Interviewer: The target is the ribonuclease P protein component from Synechococcales: MVLPASMRLRGHRCFDHLHRRGKRYYGTWMVLRKAPSNAKLLRRDIHGLLTQTQPHSCRIAVVISGKVHKRAVVRNRLRRLLHDHLRLRFEARSTHSDVWLLISLRPGADADEANLLEECDRLLEEAGLQP

The starting nanobody, numbered sequentially along its chain, is: EVQLVESGGGLVQPGRSLTLSCAASGFTFKPLRMGWYRQAPGKQRELVAAIVEEGINEADSVKGRFTISRDNAKNSIYLQMNSLRPEDTALYYCAIHVRPPGSRRGGPAKRYWGQGTQVTVSS

Computed backbone of the complex, before any changes:
């Protein structure tokens, strides 16, 4: 399963915002960046209307470079794993916090999927996004 | 067996300082993460500050007031708590995330907790 479109963080302006202004939470296998949402950075259609309206309080992106693993099948498996985990965590809770999250995997992240998910949950807790 | 020993808690007046210490032992692999958590009565345990190889994570509520540090030779971490407030009153736990003794290389790491040291900030 994948993140619903309403939960996806997309666009270079949104990613640049997270890189520049996001608070960082360091893990062994990932870095979590968190920032308040900024509607001015969301994508718009040719009429200037937002194409990314949503009832959810949170938008998420997972970035996995070739440095994490050279094979795309492995990167896609890790992405699906994290997307499913994050969807279940946020869809069920409806936290009302309107935040953006960017999760970047680091080399070694493919070593143990259970450790990856536990670290993801821990970084979310550290960011104030309690289960 | 993994052991964590916290010390340095106590009763202090608002605005004063305390230093918490935690000595960790009983493991063969370097801890992936070491940190301090706290739990006030009736509340969930929360992160105060943690050290990982890439940096330090800290709660917004203690930013600028608390400083975590690590002595790798002694497998110890410290929490310098300045400008203490009554809302800092809690049981403070040391935690580490490390592979269990005797586990195979590459096996899952586990989080271990100390018993906690009480900090009470009251006039």
């Amino acid at each position: 399963m994948v993140l619903p479109a309403s939960m996806r963080l997309r666009g270079h302006r949104c990613f640049d915002h997270l890189h520049r202004r996001g608070k960082r939470y360091y893990g062994t296998w990932m870095v979590l960046r968190k920032a308040p949402s900024n509607a001015k950075l969301l994508r718009r259609d040719i009429h200037g209307l937002l194409t990314q309206t949503q009832p959810h309080s949170c938008r998420i992106a997972v970035v996995i470079s070739g440095k994490v693993h050279k094979r795309a099948v492995v990167r896609n498996r890790l992405r699906r794993l994290l997307h499913d985990h994050l969807r279940l965590r946020f869809e069920a809770r409806s936290t009302h916090s309107d935040v953006w999250l960017l999760i970047s995997l680091r080399p070694g992240a493919d070593a143990d999927e259970a450790n990856l998910l536990e670290e993801c949950d821990r970084l979310l807790e550290e960011a104030g996004l309690q289960p | 067996e993994v052991q964590l020993v916290e010390s340095g808690g106590g009763l202090v007046q608002p605005g004063r300082s305390l230093t918490l210490s935690c000595a960790a032992s009983g493991f063969t692999f370097k801890p992936l993460r070491m940190g301090w958590y706290r739990q006030a009565p009736g509340k969930q345990r929360e992160l105060v500050a943690a050290i990982v190889e890439e940096g330090i994570n800290e709660a917004d509520s203690v930013k600028g007031r608390f400083t975590i540090s690590r002595d790798n030779a002694k497998n110890s971490i410290y929490l310098q708590m300045n400008s203490l407030r009554p809302e800092d009153t809690a049981l403070y736990y040391c935690a580490i995330h490390v592979r269990p003794p005797g586990s195979r290389r590459g096996g899952p790491a586990k989080r271990y907790w100390g018993q906690g040291t009480q900090v009470t900030v009251s006039s």

Designer: All structures and outcomes here are computed rather than measured, with each effect judged by comparing predicted interfaces.

Interviewer: The first design combines N57S, P108E and R111K. Binder Asn57 rests against target Tyr25 and hydrogen-bonds to Glu126 and the Tyr26 backbone. Binder Pro108 grazes target Asp112 and Asn115, while binder Arg111 sits near target Arg122. Do these swaps compromise recognition?

Designer: Yes, predicted recognition is severely compromised, and no reliable pose emerges. Serine may be too short to keep asparagine's hydrogen bonds, though any of the swaps could be responsible.

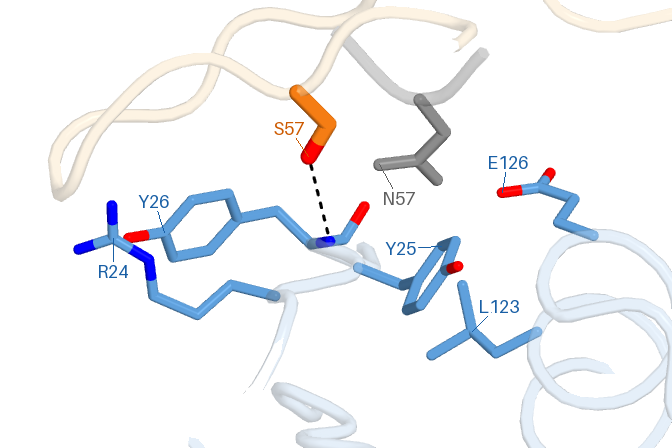
N57S near target Tyr25, Tyr26 and Glu126, with the old side chain gray, the new one orange and target residues blue. Throughout, dashed lines are the polar contacts of just the one model drawn; a bond that most other predictions lack is treated as absent in the text.

Interviewer: Binder His97 only brushes target Glu118. Is H97N beneficial, detrimental or neutral?

Designer: Beneficial, by a large predicted margin, so this becomes the incumbent. Asn97 hydrogen-bonds to target Glu118, probably because the smaller amide places its donor better. Binder Arg33 also gains a salt bridge to target Glu119 and escapes the like charge of target Arg122.

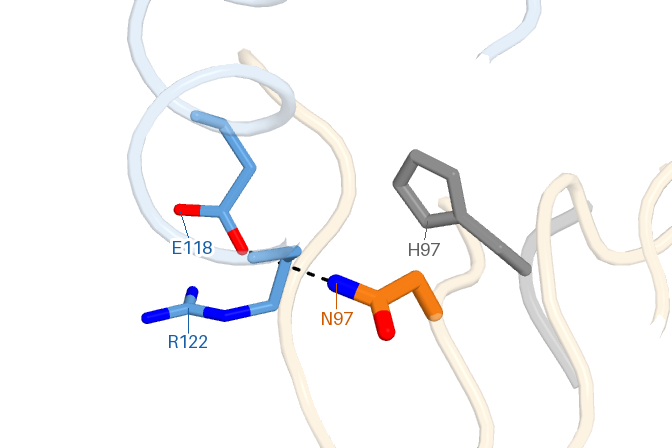
H97N beside target Glu118 and Arg122.

Interviewer: Binder Arg33 now pairs with target Glu119 and Glu126. True or false: R33Y would outperform the incumbent.

Designer: False, it is predicted to underperform badly. Tyr33 hydrogen-bonds to target Glu126, but the salt bridges go, as do the hydrogen bonds from binder Asn97 to target Glu118 and from binder Arg45's backbone to target Gln130. The rigid ring may unsettle the surrounding interface.

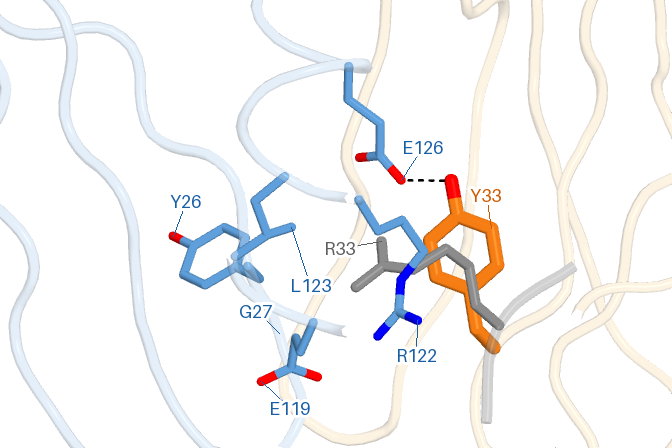
R33Y among target Glu119, Arg122 and Glu126.

Interviewer: R33Q replaces that same salt-bridging arginine, and G55Y replaces a glycine that skims target Tyr26. True or false: together they make a weaker binder.

Designer: False, predicted binding strengthens, and both are carried forward. Gln33 lies against target Arg122 and hydrogen-bonds to Glu126, while Tyr55 meets target Tyr26. Binder Glu53 gains a salt bridge to target Arg106. A flexible, neutral amide plausibly suits the mixed charges around position 33, but neither swap can take sole credit.

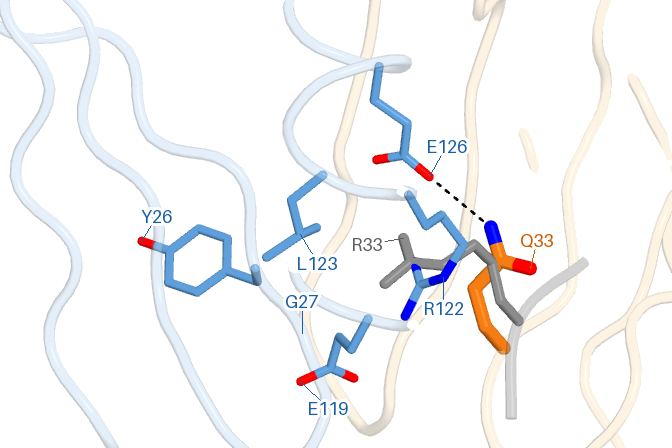
R33Q among target Glu119, Arg122 and Glu126.

Interviewer: Next come Q33N, V98I and A109L. Binder Gln33 touches target Arg122 and Glu126, Val98 has no stable partner, and Ala109's backbone bonds to target Asn115. Is binding worse or better?

Designer: Neither; it is predicted to be about unchanged, so the incumbent stays. Asn33 still touches target Arg122 but loses the Glu126 bond. Leu109 keeps the backbone bond and adds packing against target Trp29 and Asn115. Gain and loss may cancel.

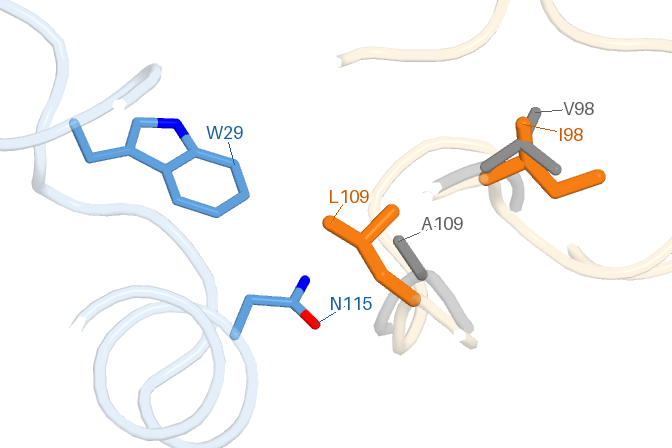
A109L and V98I with target Trp29 and Asn115.

Interviewer: Binder Lys30, Pro100 and Lys110 make no lasting target contact. If the incumbent acquires K30P, P100L and K110Y, which way would binding move?

Designer: Upward, the predictions say, making this the incumbent. The new residues make no lasting contact either, although binder Asn97 gains a hydrogen bond to target Arg122. Altered loop shape is a possibility, but direct contacts don't explain the gain.

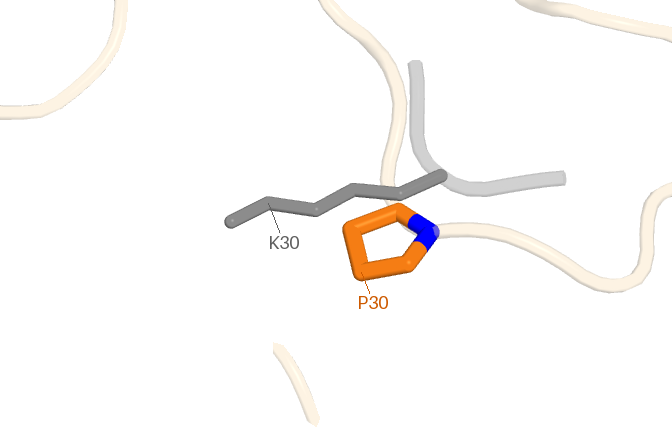
K30P, with no target residue close enough to draw.

Interviewer: Binder Gln33 meets target Arg122 and Glu126, Tyr55 leans on target Tyr26, and Asn97 bonds to target Glu118 and Arg122. Do Q33D, Y55M and N97Q compromise recognition?

Designer: Yes, modelled recognition falls sharply, leaving no dependable pose. Aspartate might repel target Glu126, and glutamine might overshoot Asn97's partners, but the effects cannot be separated.

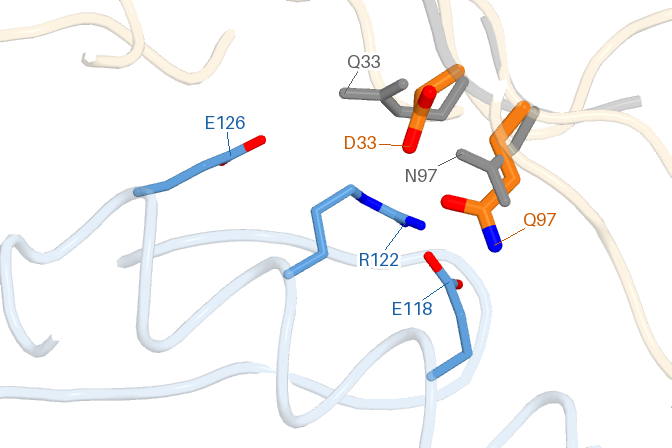
N97Q and Q33D laid onto the incumbent's pose, near target Glu118, Arg122 and Glu126.

Interviewer: Binder Asn57 engages target Tyr25, Tyr26 and Glu126, and Asn97 links target Glu118 and Arg122. Binder Gly106 grazes target Ala111, Asp112 and Asn115. Choose a label for N57W, N97E and G106M together: beneficial, detrimental or neutral.

Designer: Strongly detrimental in the prediction, with no trustworthy pose to inspect. Both designs replacing Asn57 fare poorly, suggesting its hydrogen bonds matter, though neither isolates it. Glu97 could also repel target Glu118.

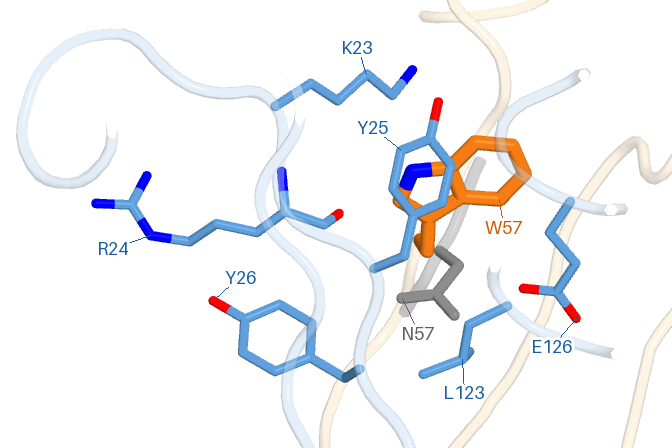
N57W laid onto the incumbent's pose, near target Tyr25, Tyr26 and Glu126.

Interviewer: Binder Leu32 nestles against target Trp29, and binder Glu53 pairs with target Arg106. True or false: L32K with E53D would outperform the incumbent.

Designer: False, it is expected to underperform. Lys32 merely brushes target Thr28, Asp53 loses the salt bridge, and binder Asn97 loses its bond to target Arg122. Giving up hydrophobic contact with the tryptophan is one plausible cost.

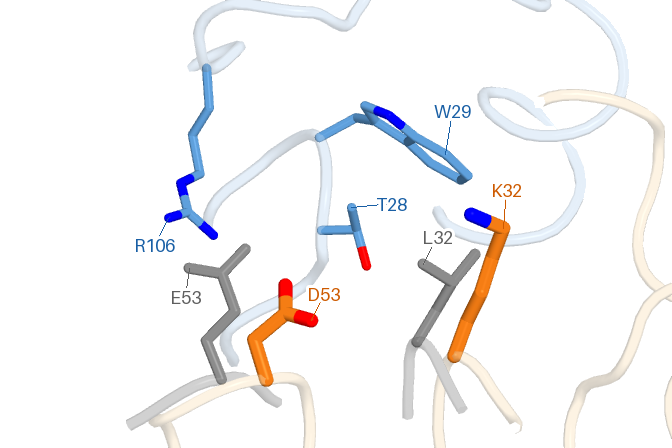
L32K and E53D with target Thr28, Trp29 and Arg106.

Interviewer: Binder Tyr55 sits against target Tyr26. True or false: Y55N makes a weaker binder.

Designer: False; computed binding barely shifts, and the incumbent remains. Asn55 also contacts target Tyr26, so an aromatic ring seems unnecessary here.

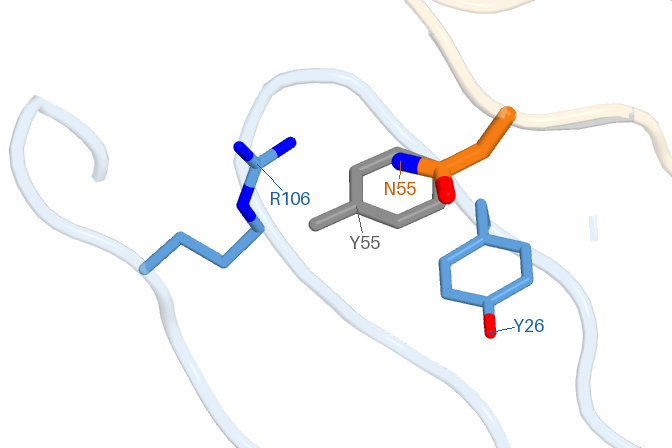
Y55N beside target Tyr26 and Arg106.

Interviewer: Binder Glu58 makes a backbone hydrogen bond to target Lys23. Is binding worse or better with E58K?

Designer: Neither; predicted binding is much the same, and the swap isn't kept. Lys58 makes the same bond, which probably survives the charge reversal because it uses the main chain.

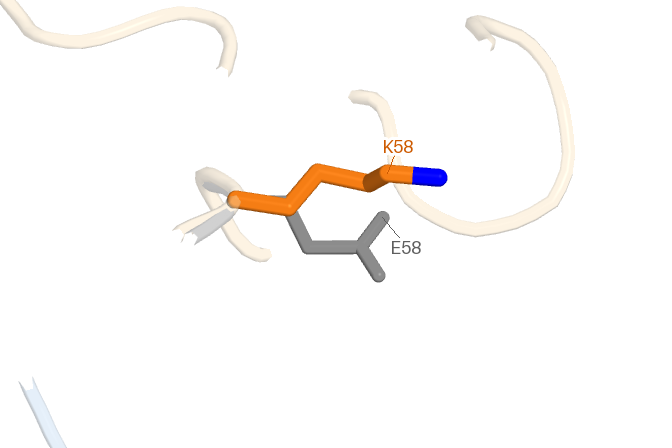
E58K, with no target residue near enough to draw.

Interviewer: Binder Tyr55 rests on target Tyr26, which binder Ile56 only skims. Suppose the incumbent acquires Y55W and I56S. Where would binding go?

Designer: Downward, by prediction. Trp55 contacts target Tyr26 and Arg106, and Ser56 still skims that tyrosine, but binder Asn97 loses its bond to target Arg122. The bigger ring or the loss of isoleucine may shift how the binder sits.

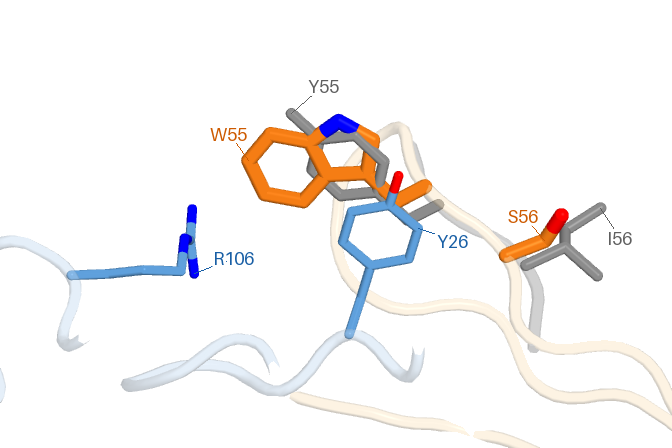
Y55W and I56S with target Tyr26 and Arg106.

Interviewer: Binder Val52 fits against target Tyr26 and Gly27, Glu58's backbone bonds to target Lys23, and Pro108 grazes target Asp112 and Asn115. Do V52W, E58W and P108Q compromise recognition?

Designer: Yes, predicted recognition suffers greatly, and no convincing pose is found. Tryptophan may overfill valine's space, although the other swaps could contribute.

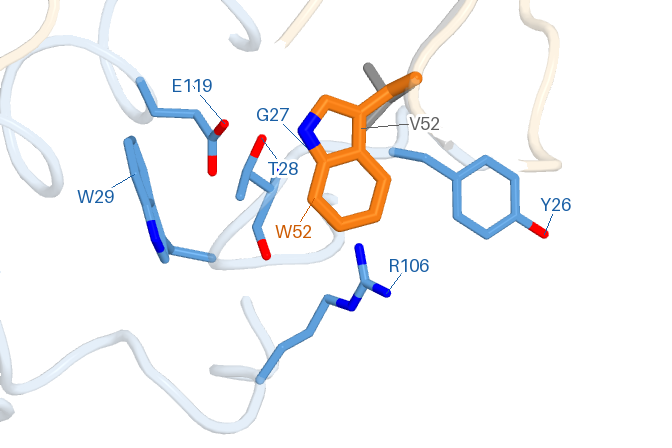
V52W laid onto the incumbent's pose, near target Tyr26, Gly27 and Trp29.

Interviewer: E53G replaces the glutamate that pairs with target Arg106. Beneficial, detrimental or neutral?

Designer: Neutral in the prediction, so the incumbent stands. Gly53 has no persistent target contact, suggesting the salt bridge is dispensable. That points toward L32K as the likelier cause of the earlier loss alongside E53D.

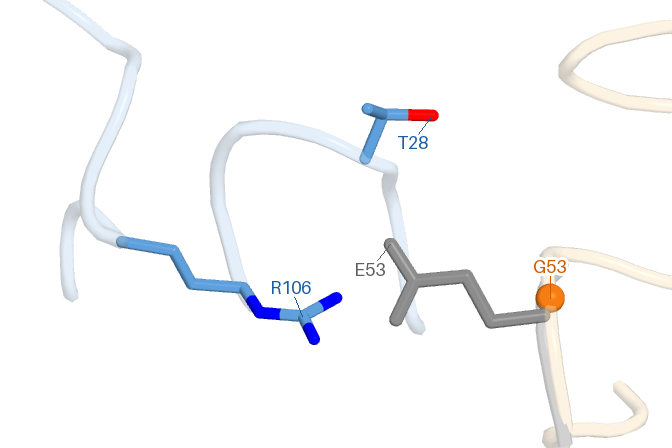
E53G with target Thr28 and Arg106.

Interviewer: Binder Leu32 touches target Trp29, Val52 touches target Tyr26 and Gly27, and Gly106 skims target Ala111, Asp112 and Asn115. True or false: L32F, V52Y and G106D together would outperform the incumbent.

Designer: False, the design is predicted to fall far short. Phe32 and Tyr52 keep the packing, and Tyr52 adds hydrogen bonds to target Arg122 and Glu126. Binder Asp106 brushes target Asp112, while binder Glu53 loses its salt bridge. These contacts don't readily explain so large a drop; crowding by the rings or repulsion between the aspartates might.

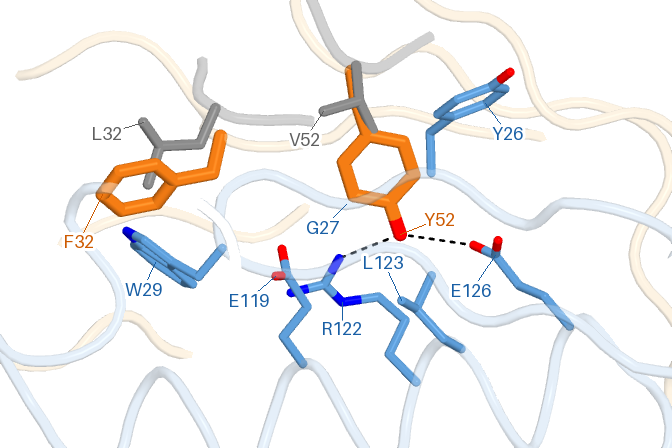
V52Y and L32F with target Tyr26, Trp29, Arg122 and Glu126.

Interviewer: Which design comes out best overall?

Designer: The one carrying K30P, R33Q, G55Y, H97N, P100L and K110Y, predicted to bind far better than the start: EVQLVESGGGLVQPGRSLTLSCAASGFTFPPLQMGWYRQAPGKQRELVAAIVEEYINEADSVKGRFTISRDNAKNSIYLQMNSLRPEDTALYYCAINVRLPGSRRGGPAYRYWGQGTQVTVSS

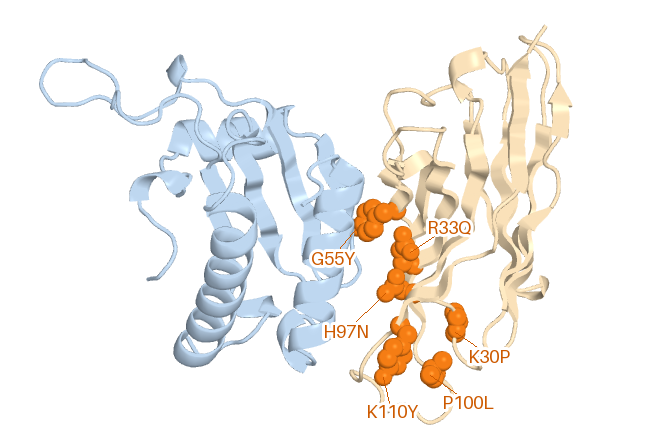
The final complex, with the target pale blue, the binder pale orange and side chains that differ from the start as orange spheres.

Interviewer: What does this target want from a binder?

Designer: The predictions favor neutral amides facing its charged helix. The clearest case is binder Asn97, which bonds to target Glu118 and Arg122. Binder Gln33 and Asn57 both bond to target Glu126, and Asn57 also holds the target strand at Tyr26.

They also favor modest hydrophobic side chains, with Leu32 against target Trp29 and Val52 against target Tyr26 and Gly27. The framework contributes Tyr37 and Leu47 at target Glu126 and Asp60 at target Lys23, while the backbones of binder Gly107 and Ala109 bond to target Asn115.

Binder positions 53, 55 and 58 each tolerate a very different residue. The predictions disfavor tyrosine at 33 and, less certainly because those swaps come in groups, replacing Asn57, acids at 33 or 97, lysine at 32 and large rings at 52.